# Reshaping a three-helix minibinder against FtsK

The target is the DNA translocase FtsK from *Pseudomonas*, and the sequence shown may be only one domain of it.

Target: MDTNKIREQFEAAFVEEMCRRGGEGFRPSVLYSLSQMRPDGDYQHIIESLAWWAWQASSESVHIDDIKPEVAELMQRIKDQEREQLFRAEGFVRGSGRASISALQRHFKIGYGAACRLMERLELSGVVAAPDADGRRRVLPMVAP

Starting binder: MGSARRSLNGLRFYAFFVMRKHKVPPKLRELVRYMLDAVEEIINQAEDEDEPEVLVLVLIVARAIIEILRRWIRRKNQ

A model of the two together, with the target as the first chain:
Amino acid sequence: MDTNKIREQFEAAFVEEMCRRGGEGFRPSVLYSLSQMRPDGDYQHIIESLAWWAWQASSESVHIDDIKPEVAELMQRIKDQEREQLFRAEGFVRGSGRASISALQRHFKIGYGAACRLMERLELSGVVAAPDADGRRRVLPMVAP
Amino acid sequence: MGSARRSLNGLRFYAFFVMRKHKVPPKLRELVRYMLDAVEEIINQAEDEDEPEVLVLVLIVARAIIEILRRWIRRKNQ
């Protein structure tokens, strides 16, 4: 089965499932988003790119050895987005002095689970300390060059 | 814990169980692990992990992992 046919099937399924979960009002924006290709022929949005990659991997038209370079590129894009998110979180925590889950939730408009994970990343990167006996965390000083 | 992360955790457990039970080769186990890790990172970065786009991603990846494993097991047992 050629790549254009597999892509058409993927896009149809992605659009229909988006509409099922978010309502028909999503259809124009999802169709527009899928049409915004990068010059290399990949989707603009990382979620669309990863979903398309998974769709191809599950179809027997793509060999497993051909998938590794594409996975490496997607993982690099995810790492870049993670780095950017962490940079913004560091700036917020250091600027506000607030290193609490609720502060992250309010500022980034994220759920509790997402805020907990972001806080763990801040701790691993040396921005905040581990929680004390009361559950409070210190904002750690920057290590100067 | 949101619905997307709960679904991911269940999928990871299922995939680990199936891959161990059927002695799936290291190369395929690594592919499945990459798919799970990629979805987890998207969930970690999401403003709301239960947004339609995140949930659709989990669904498509779950289907893909299940299909990949089922095909390999089928070929092994031929």
């Amino acid at each position: 089965m050629d790549t254009n046919k597999i892509r058409e099937q993927f896009e149809a399924a992605f659009v229909e499932e988006m509409c099922r979960r978010g309502g028909e009002g999503f259809r124009p924006s999802v169709l527009y988003s899928l049409s915004q290709m990068r010059p290399d022929g990949d989707y603009q949005h990382i979620i669309e790119s990863l979903a398309w990659w998974a769709w191809q991997a599950s179809s027997e038209s793509v060999h497993i050895d051909d998938i590794k370079p594409e996975v490496a590129e997607l993982m690099q894009r995810i790492k870049d987005q993670e780095r950017e998110q962490l940079f913004r979180a560091e700036g917020f925590v250091r600027g506000s002095g607030r290193a609490s889950i609720s502060a992250l939730q309010r500022h980034f408009k994220i759920g509790y689970g997402a805020a907990c994970r972001l806080m763990e990343r801040l701790e691993l990167s040396g921005v905040v300390a581990a929680p004390d006996a009361d559950g409070r965390r210190r904002v750690l000083p920057m290590v100067a060059p | 814990m949101g619905s997307a992360r709960r679904s991911l955790n269940g999928l990871r457990f299922y995939a680990f169980f199936v891959m161990r039970k059927h002695k799936v080769p290291p190369k395929l186990r690594e592919l499945v692990r990459y798919m799970l890790d990629a979805v987890e990172e998207i969930i970690n970065q999401a403003e709301d992990e239960d947004e339609p786009e995140v949930l659709v991603l989990v669904l498509i990846v779950a289907r893909a992992i299940i299909e990949i494993l089922r095909r390999w097991i089928r070929r092994k047992n031929q």

Every structure and binding effect described here was computed; none was measured in a laboratory.

## E41R

E41 sat on the binder's second helix, where it packed against the target's I78 and lay close to the target's E82, a residue of the same charge. This change put a positive side chain there.

The mutant was superior by the score, and R41 was carried forward. R41 kept the packing on I78, added K79, and formed a salt bridge with E82. Replacing repulsion with attraction probably explains the gain, even though R41 also came near the like-charged K79.

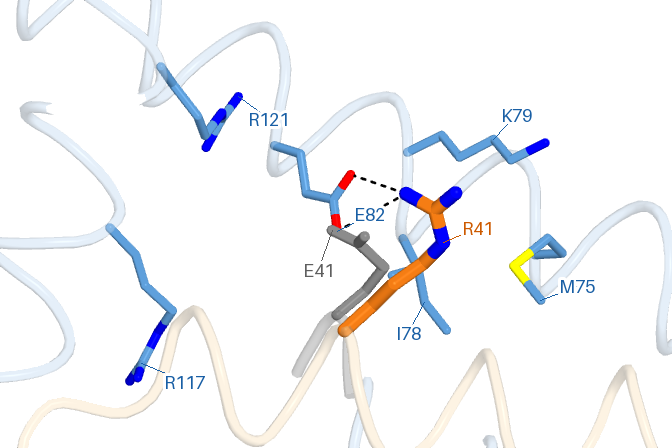
E41R on the binder, with the old side chain in gray, the new one in orange, and the target's I78, K79 and E82 among the residues in blue. Here and below, any dashes link polar atoms that lie close in one sampled model; a bond that most other predictions lack is treated as absent in the text.

## K27Y + L31I + A46V

K27 and L31 belonged to the second helix, and A46 to the loop after it. K27 made only slight contact with the target's K68, L31 packed on the target's W53 and I64, and A46 grazed A114.

Predicted affinity fell sharply, so the incumbent stayed. Y27 touched I64 and K68 lightly, I31 kept both of its predecessor's partners, and V46 grazed I110. Elsewhere, E47 lost its packing on I110. These modest shifts do not account for so large a drop.

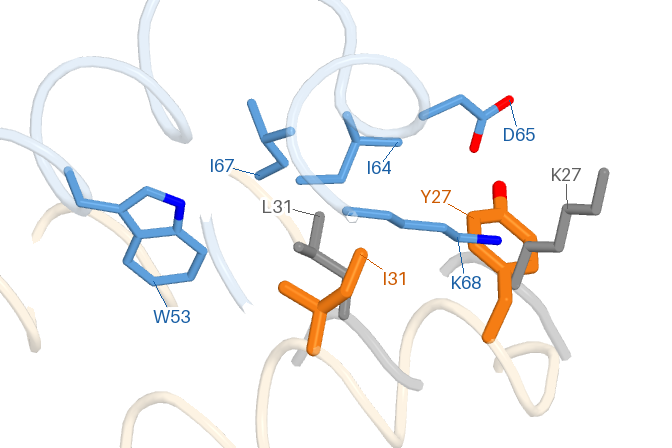
K27Y and L31I on the binder, near the target's W53, I64 and K68.

## E53F + V56A + V61N

All three positions lay on the third helix. E53 packed on the target's M18 and I47, V56 on F14, E17 and M18, and V61 only grazed A54.

The combination was predicted to be severely damaging, and the incumbent stood. The model gave no trustworthy placement for the mutant, so its new contacts cannot be read. One possible factor is V56A, which removed bulk facing F14 and M18, but the three changes were never separated.

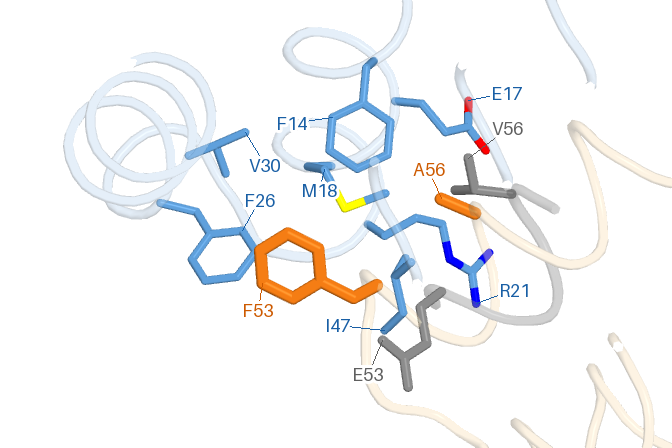
E53F and V56A on the binder, near the target's F14, E17, M18 and I47.

## L31W + R41H + R71H

L31 packed on the target's W53 and I64, while R41 held its salt bridge with E82. Near the end of the third helix, R71 used its side chain to hydrogen-bond to the backbone of the target's S58 and S59, and it packed on E60.

The mutant was predicted to bind more weakly than the incumbent, which was kept. W31 added A57 to its partners, but H41 had no lasting contact and H71 only brushed S61. Histidine is shorter than arginine and mostly uncharged, so the loss of both arginines may have outweighed the extra aromatic packing.

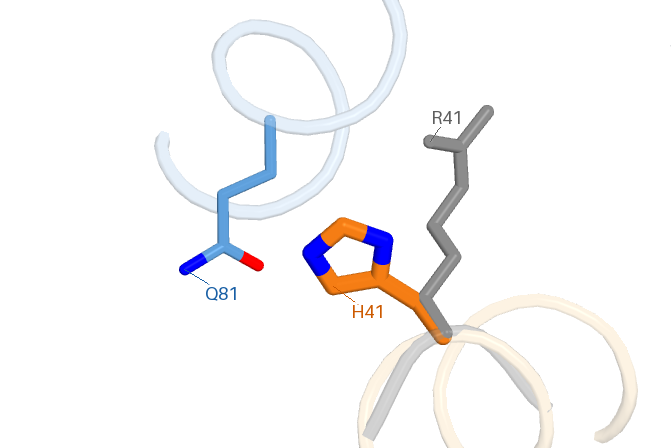
R41H, with the earlier binder laid onto the new pose, near the target's Q81.

## R41E + N44D + R71K

This mutant returned position 41 to glutamate in place of the arginine that paired with E82. It also altered N44, which lightly touched the target's R117, and R71, which was bound to the backbone of S58 and S59.

Predicted binding was reduced, and the incumbent remained. The pose shifted: E41 lost steady contact, D44 grazed G111 and A114, and K71 hydrogen-bonded to the backbone of S58 alone. Y34 and I42 also lost their packing on V71 and I78. Restoring a negative charge near E82 was a likely contributor, though not an isolated one.

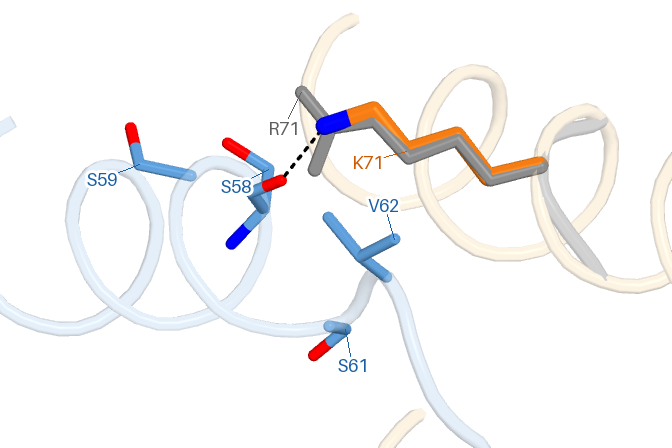
R71K, with the earlier binder laid onto the new pose, near the target's S58, S59 and S61.

## Y34F + L57W + I60V

Y34, on the second helix, packed on the target's V71. On the third helix, L57 packed on I47, L50 and A51, and I60 on A51.

By the score this mutant was far inferior, so nothing was carried forward. No reliable pose emerged. Tryptophan is much larger than leucine and may not have fitted beside I47, L50 and A51, but the other two changes could have contributed.

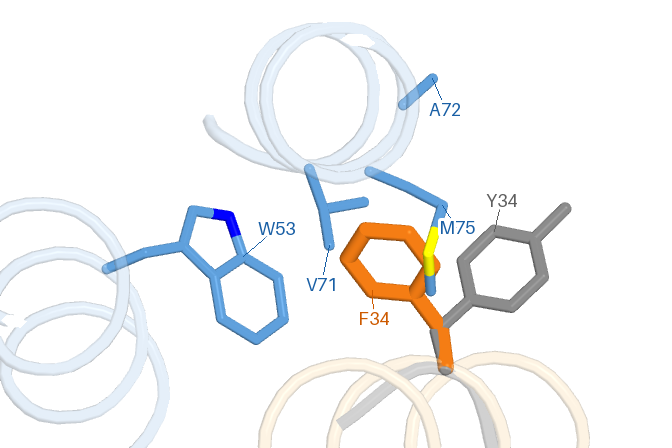
Y34F, with the mutant laid onto the earlier design's pose, near the target's W53, V71, A72 and M75.

## E47S + E53P + R71N

E47, in the loop between the second and third helices, packed on the target's I110 and shared a backbone-to-backbone hydrogen bond with G111. E53 packed on M18 and I47, and R71 held the backbone of S58 and S59.

The mutant was predicted to be damaging, and the incumbent stayed. S47 only grazed F108, K109 and I110, P53 kept both old partners, and N71 had no steady contact. The neighboring D48 gained a backbone-to-backbone hydrogen bond with K109. Asparagine is shorter than arginine, so lost reach at position 71 may have mattered.

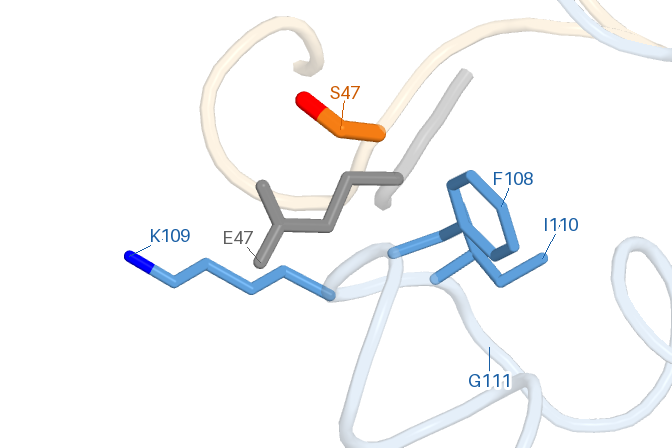
E47S on the binder, near the target's F108, K109, I110 and G111.

## R41H + A64I + R71F

R41 and R71 had the roles already described, at E82 and at the backbone of S58 and S59. A64, on the third helix, packed on the target's A54.

Predicted affinity fell steeply, leaving the incumbent in place. The modeled pose was too uncertain to interpret. Two positive side chains were lost together, a plausible cause, while the extra bulk of I64 beside A54 remained untested on its own.

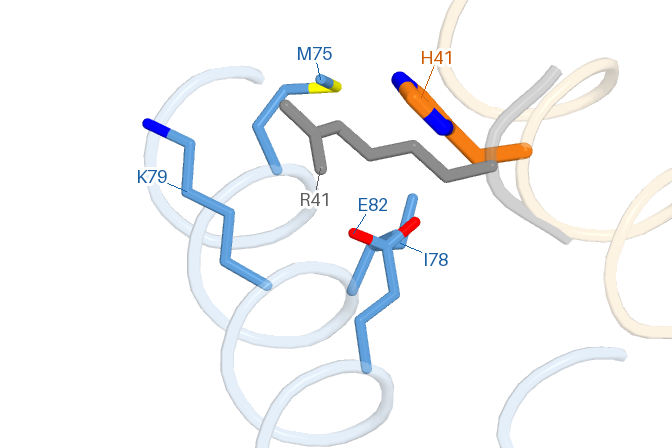
R41H on the binder, near the target's M75, I78, K79 and E82.

## R12Y

R12 sat on the first helix and had no steady contact with the target. Here it was changed alone.

The mutant was nonetheless predicted to bind more weakly, so R12 was retained. Y12 did not reach the target either, and the contacts leave the result unexplained.

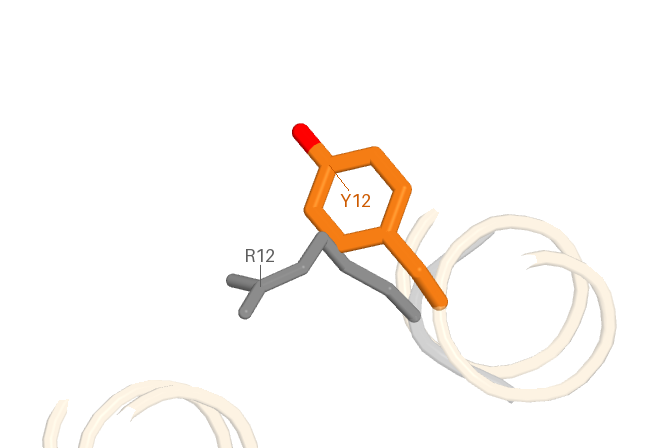
R12Y on the binder's first helix, with no target residue close enough to be drawn.

## R5E + L57R + R71V

R5, on the first helix, lay near the target's like-charged R117. L57 packed on I47, L50 and A51, and R71 held the backbone of S58 and S59.

Together these changes were predicted to be highly damaging, and the incumbent was kept. The mutant had no dependable pose. R5E removed a like-charge pairing, but L57R put a charge where the partners were greasy, which may have cost more.

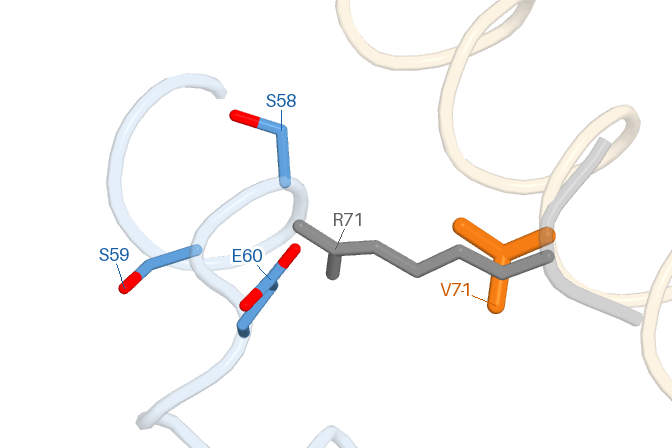
R71V, with the mutant laid onto the earlier design's pose, near the target's S58, S59 and E60.

## F16R + P52L + L59S

F16, on the first helix, had no steady contact with the target. On the third helix, P52 packed on the target's M18, R21 and F26, and L59 packed on E17.

Predicted affinity rose, and all three changes joined E41R in the new incumbent. L52 kept all of P52's partners, R16 stayed clear of the target, and S59 only grazed R21. K27 gained a salt bridge with D66, while E30 packed on I67 and L31 on D65. Leucine suits the greasy M18 and F26, but the gain cannot be assigned to any one change.

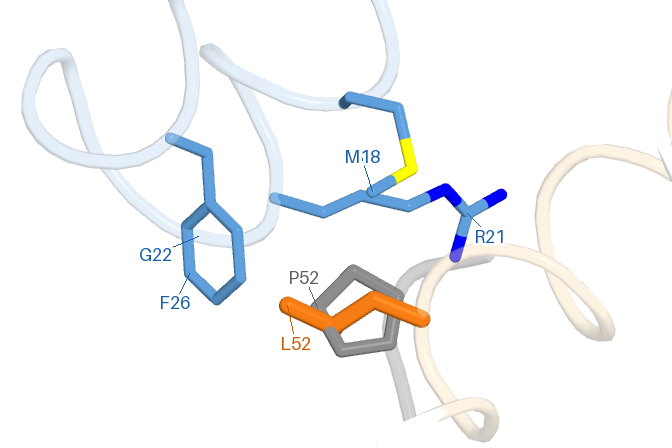
P52L on the binder, near the target's M18, R21, G22 and F26.

## E47A + A64K + R71Y

In the new incumbent, E47 grazed the target's F108, K109 and I110, and A64 packed on A54 and S58. R71's side chain hydrogen-bonded to the backbone of A57, S58 and S59.

The mutant was far inferior by the score, and the incumbent held. K64 packed on A54 and W55 and hydrogen-bonded to S58, but A47 and Y71 had no steady contact. Losing R71's hydrogen bonds probably hurt, although the bundle hides each change's share.

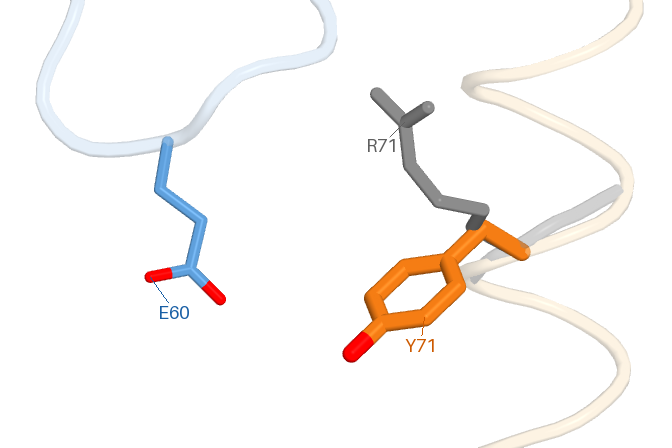
R71Y, with the earlier binder laid onto the new pose, near the target's E60.

## R12Y on the newer incumbent

The same first-helix change was made again, now alongside R16, L52 and S59. R12 still had no steady contact with the target.

Predicted binding was again reduced, and R12 stayed. Y12 remained away from the target. K27 switched its salt bridge from D66 to D65, while E30 and L31 lost their packing on I67 and D65. Why a residue so far from the target should matter is not clear from the contacts.

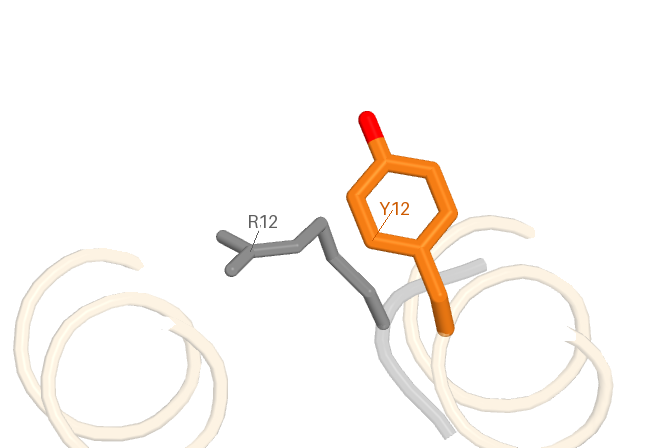
R12Y in the newer background, with no target residue close enough to be drawn.

## S59F

S59 only grazed the target's R21. This single change put a large aromatic ring in its place.

Predicted binding was essentially unchanged, so the incumbent stayed. F59 packed on E17, as the original L59 had done, while K27 lost its salt bridge with D66. A ring against a charged glutamate may add little.

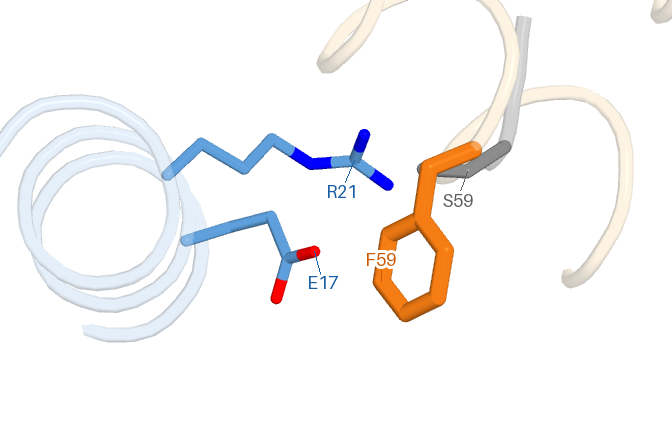
S59F on the binder, near the target's E17 and R21.

## L28Q

L28, on the second helix, packed on the target's D65. Glutamine replaced it, with no other change.

The change was predicted to be tolerated, without improving on the incumbent. Q28 had no steady contact, and K27 paired with D65 instead of D66. A greasy leucine probably gained little from a charged aspartate, so little was lost.

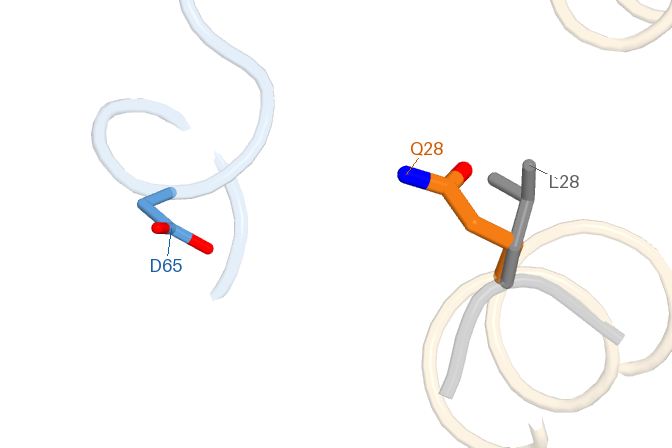
L28Q on the binder, near the target's D65.

## Y34I + I42W + N44M

All three residues lined the second helix. Y34 packed on the target's I67, V71, A72 and M75, I42 on I47 and I78, and N44 hydrogen-bonded to R117.

This mutant was predicted to bind far more weakly, and the incumbent remained. The pose shifted. I34 packed on W53, M75 and I78, W42 on I46, I47 and L50, and M44 on I110 and G111. The bulk of W42 may have pushed the helix out of place, but the changes came as a set.

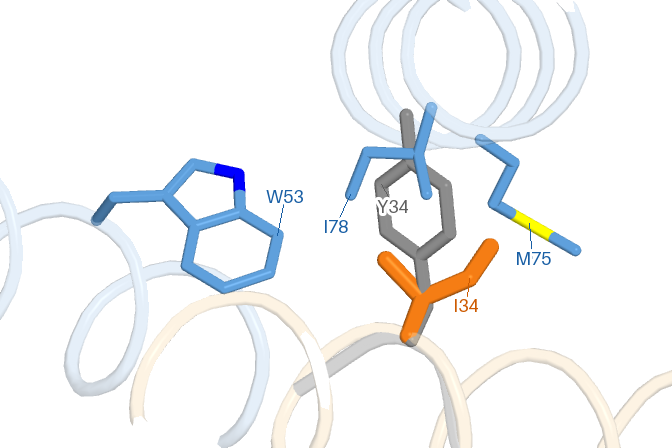
Y34I, with the earlier binder laid onto the new pose, near the target's W53, M75 and I78.

## E30D

E30, on the second helix, packed on the target's I67. Aspartate kept the charge on a shorter side chain.

Predicted affinity was unchanged, and E30 was retained. D30 had no steady contact, probably because it was too short, and K27's salt bridge with D66 disappeared. Neither contact seemed essential to the prediction.

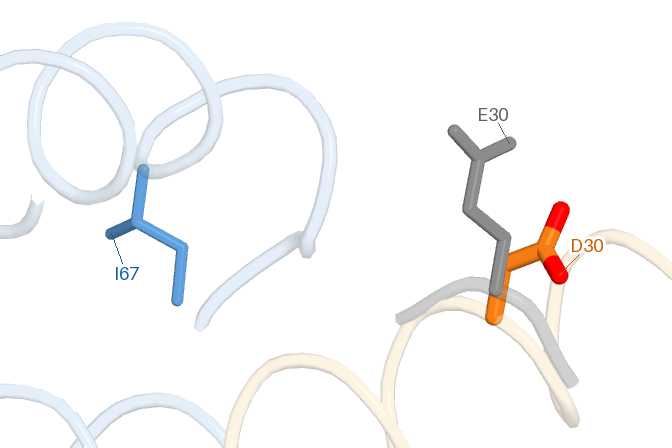
E30D on the binder, near the target's I67.

## The final design

The last incumbent carried E41R, F16R, P52L and L59S, and was predicted to bind far more tightly than the starting design.

Final binder: MGSARRSLNGLRFYARFVMRKHKVPPKLRELVRYMLDAVERIINQAEDEDELEVLVLVSIVARAIIEILRRWIRRKNQ

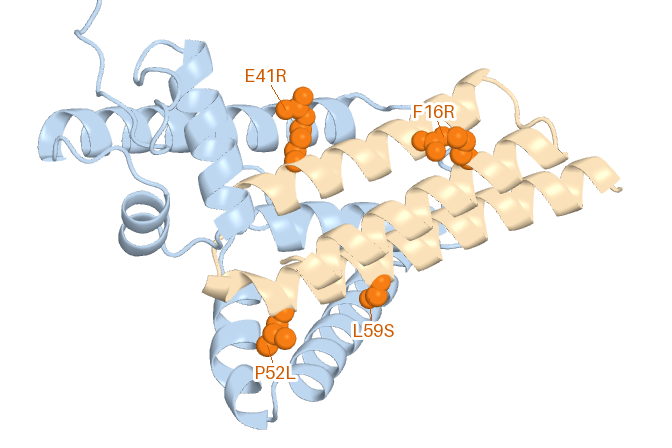
The whole final complex, with the target in pale blue, the binder in pale orange, and the side chains that differ from the start as orange spheres.

## What this target wants from a binder

The predictions favored a second and third helix that pack greasy side chains into the target's own greasy surface. On the third helix, L52 faced M18 and F26, V56 faced F14 and M18, and L57 faced I47, L50 and A51. On the second, L31 met W53 and I64, and I42 met I47 and I78. Both replacements of L57, one bulky and one charged, came in sharply weaker mutants, so a medium-sized greasy residue looks safest there. Y34 also seemed worth keeping, though its replacements were never tested alone.

Charge mattered at the edges. Position 41 favored arginine, opposite E82: this was the one gain traced to a single change, and mutants with histidine or glutamate there fared worse. Arginine at 71 reached the target's backbone around S58, and every mutant that replaced it was weaker, always alongside other changes.

Some positions were forgiving. L28Q, E30D and S59F made no real difference, and K27's salt bridge with D66 could vanish without a predicted cost. The predictions advise against negative charge near E82, charge or excess bulk at position 57, and changing R12, whose importance the contacts do not explain.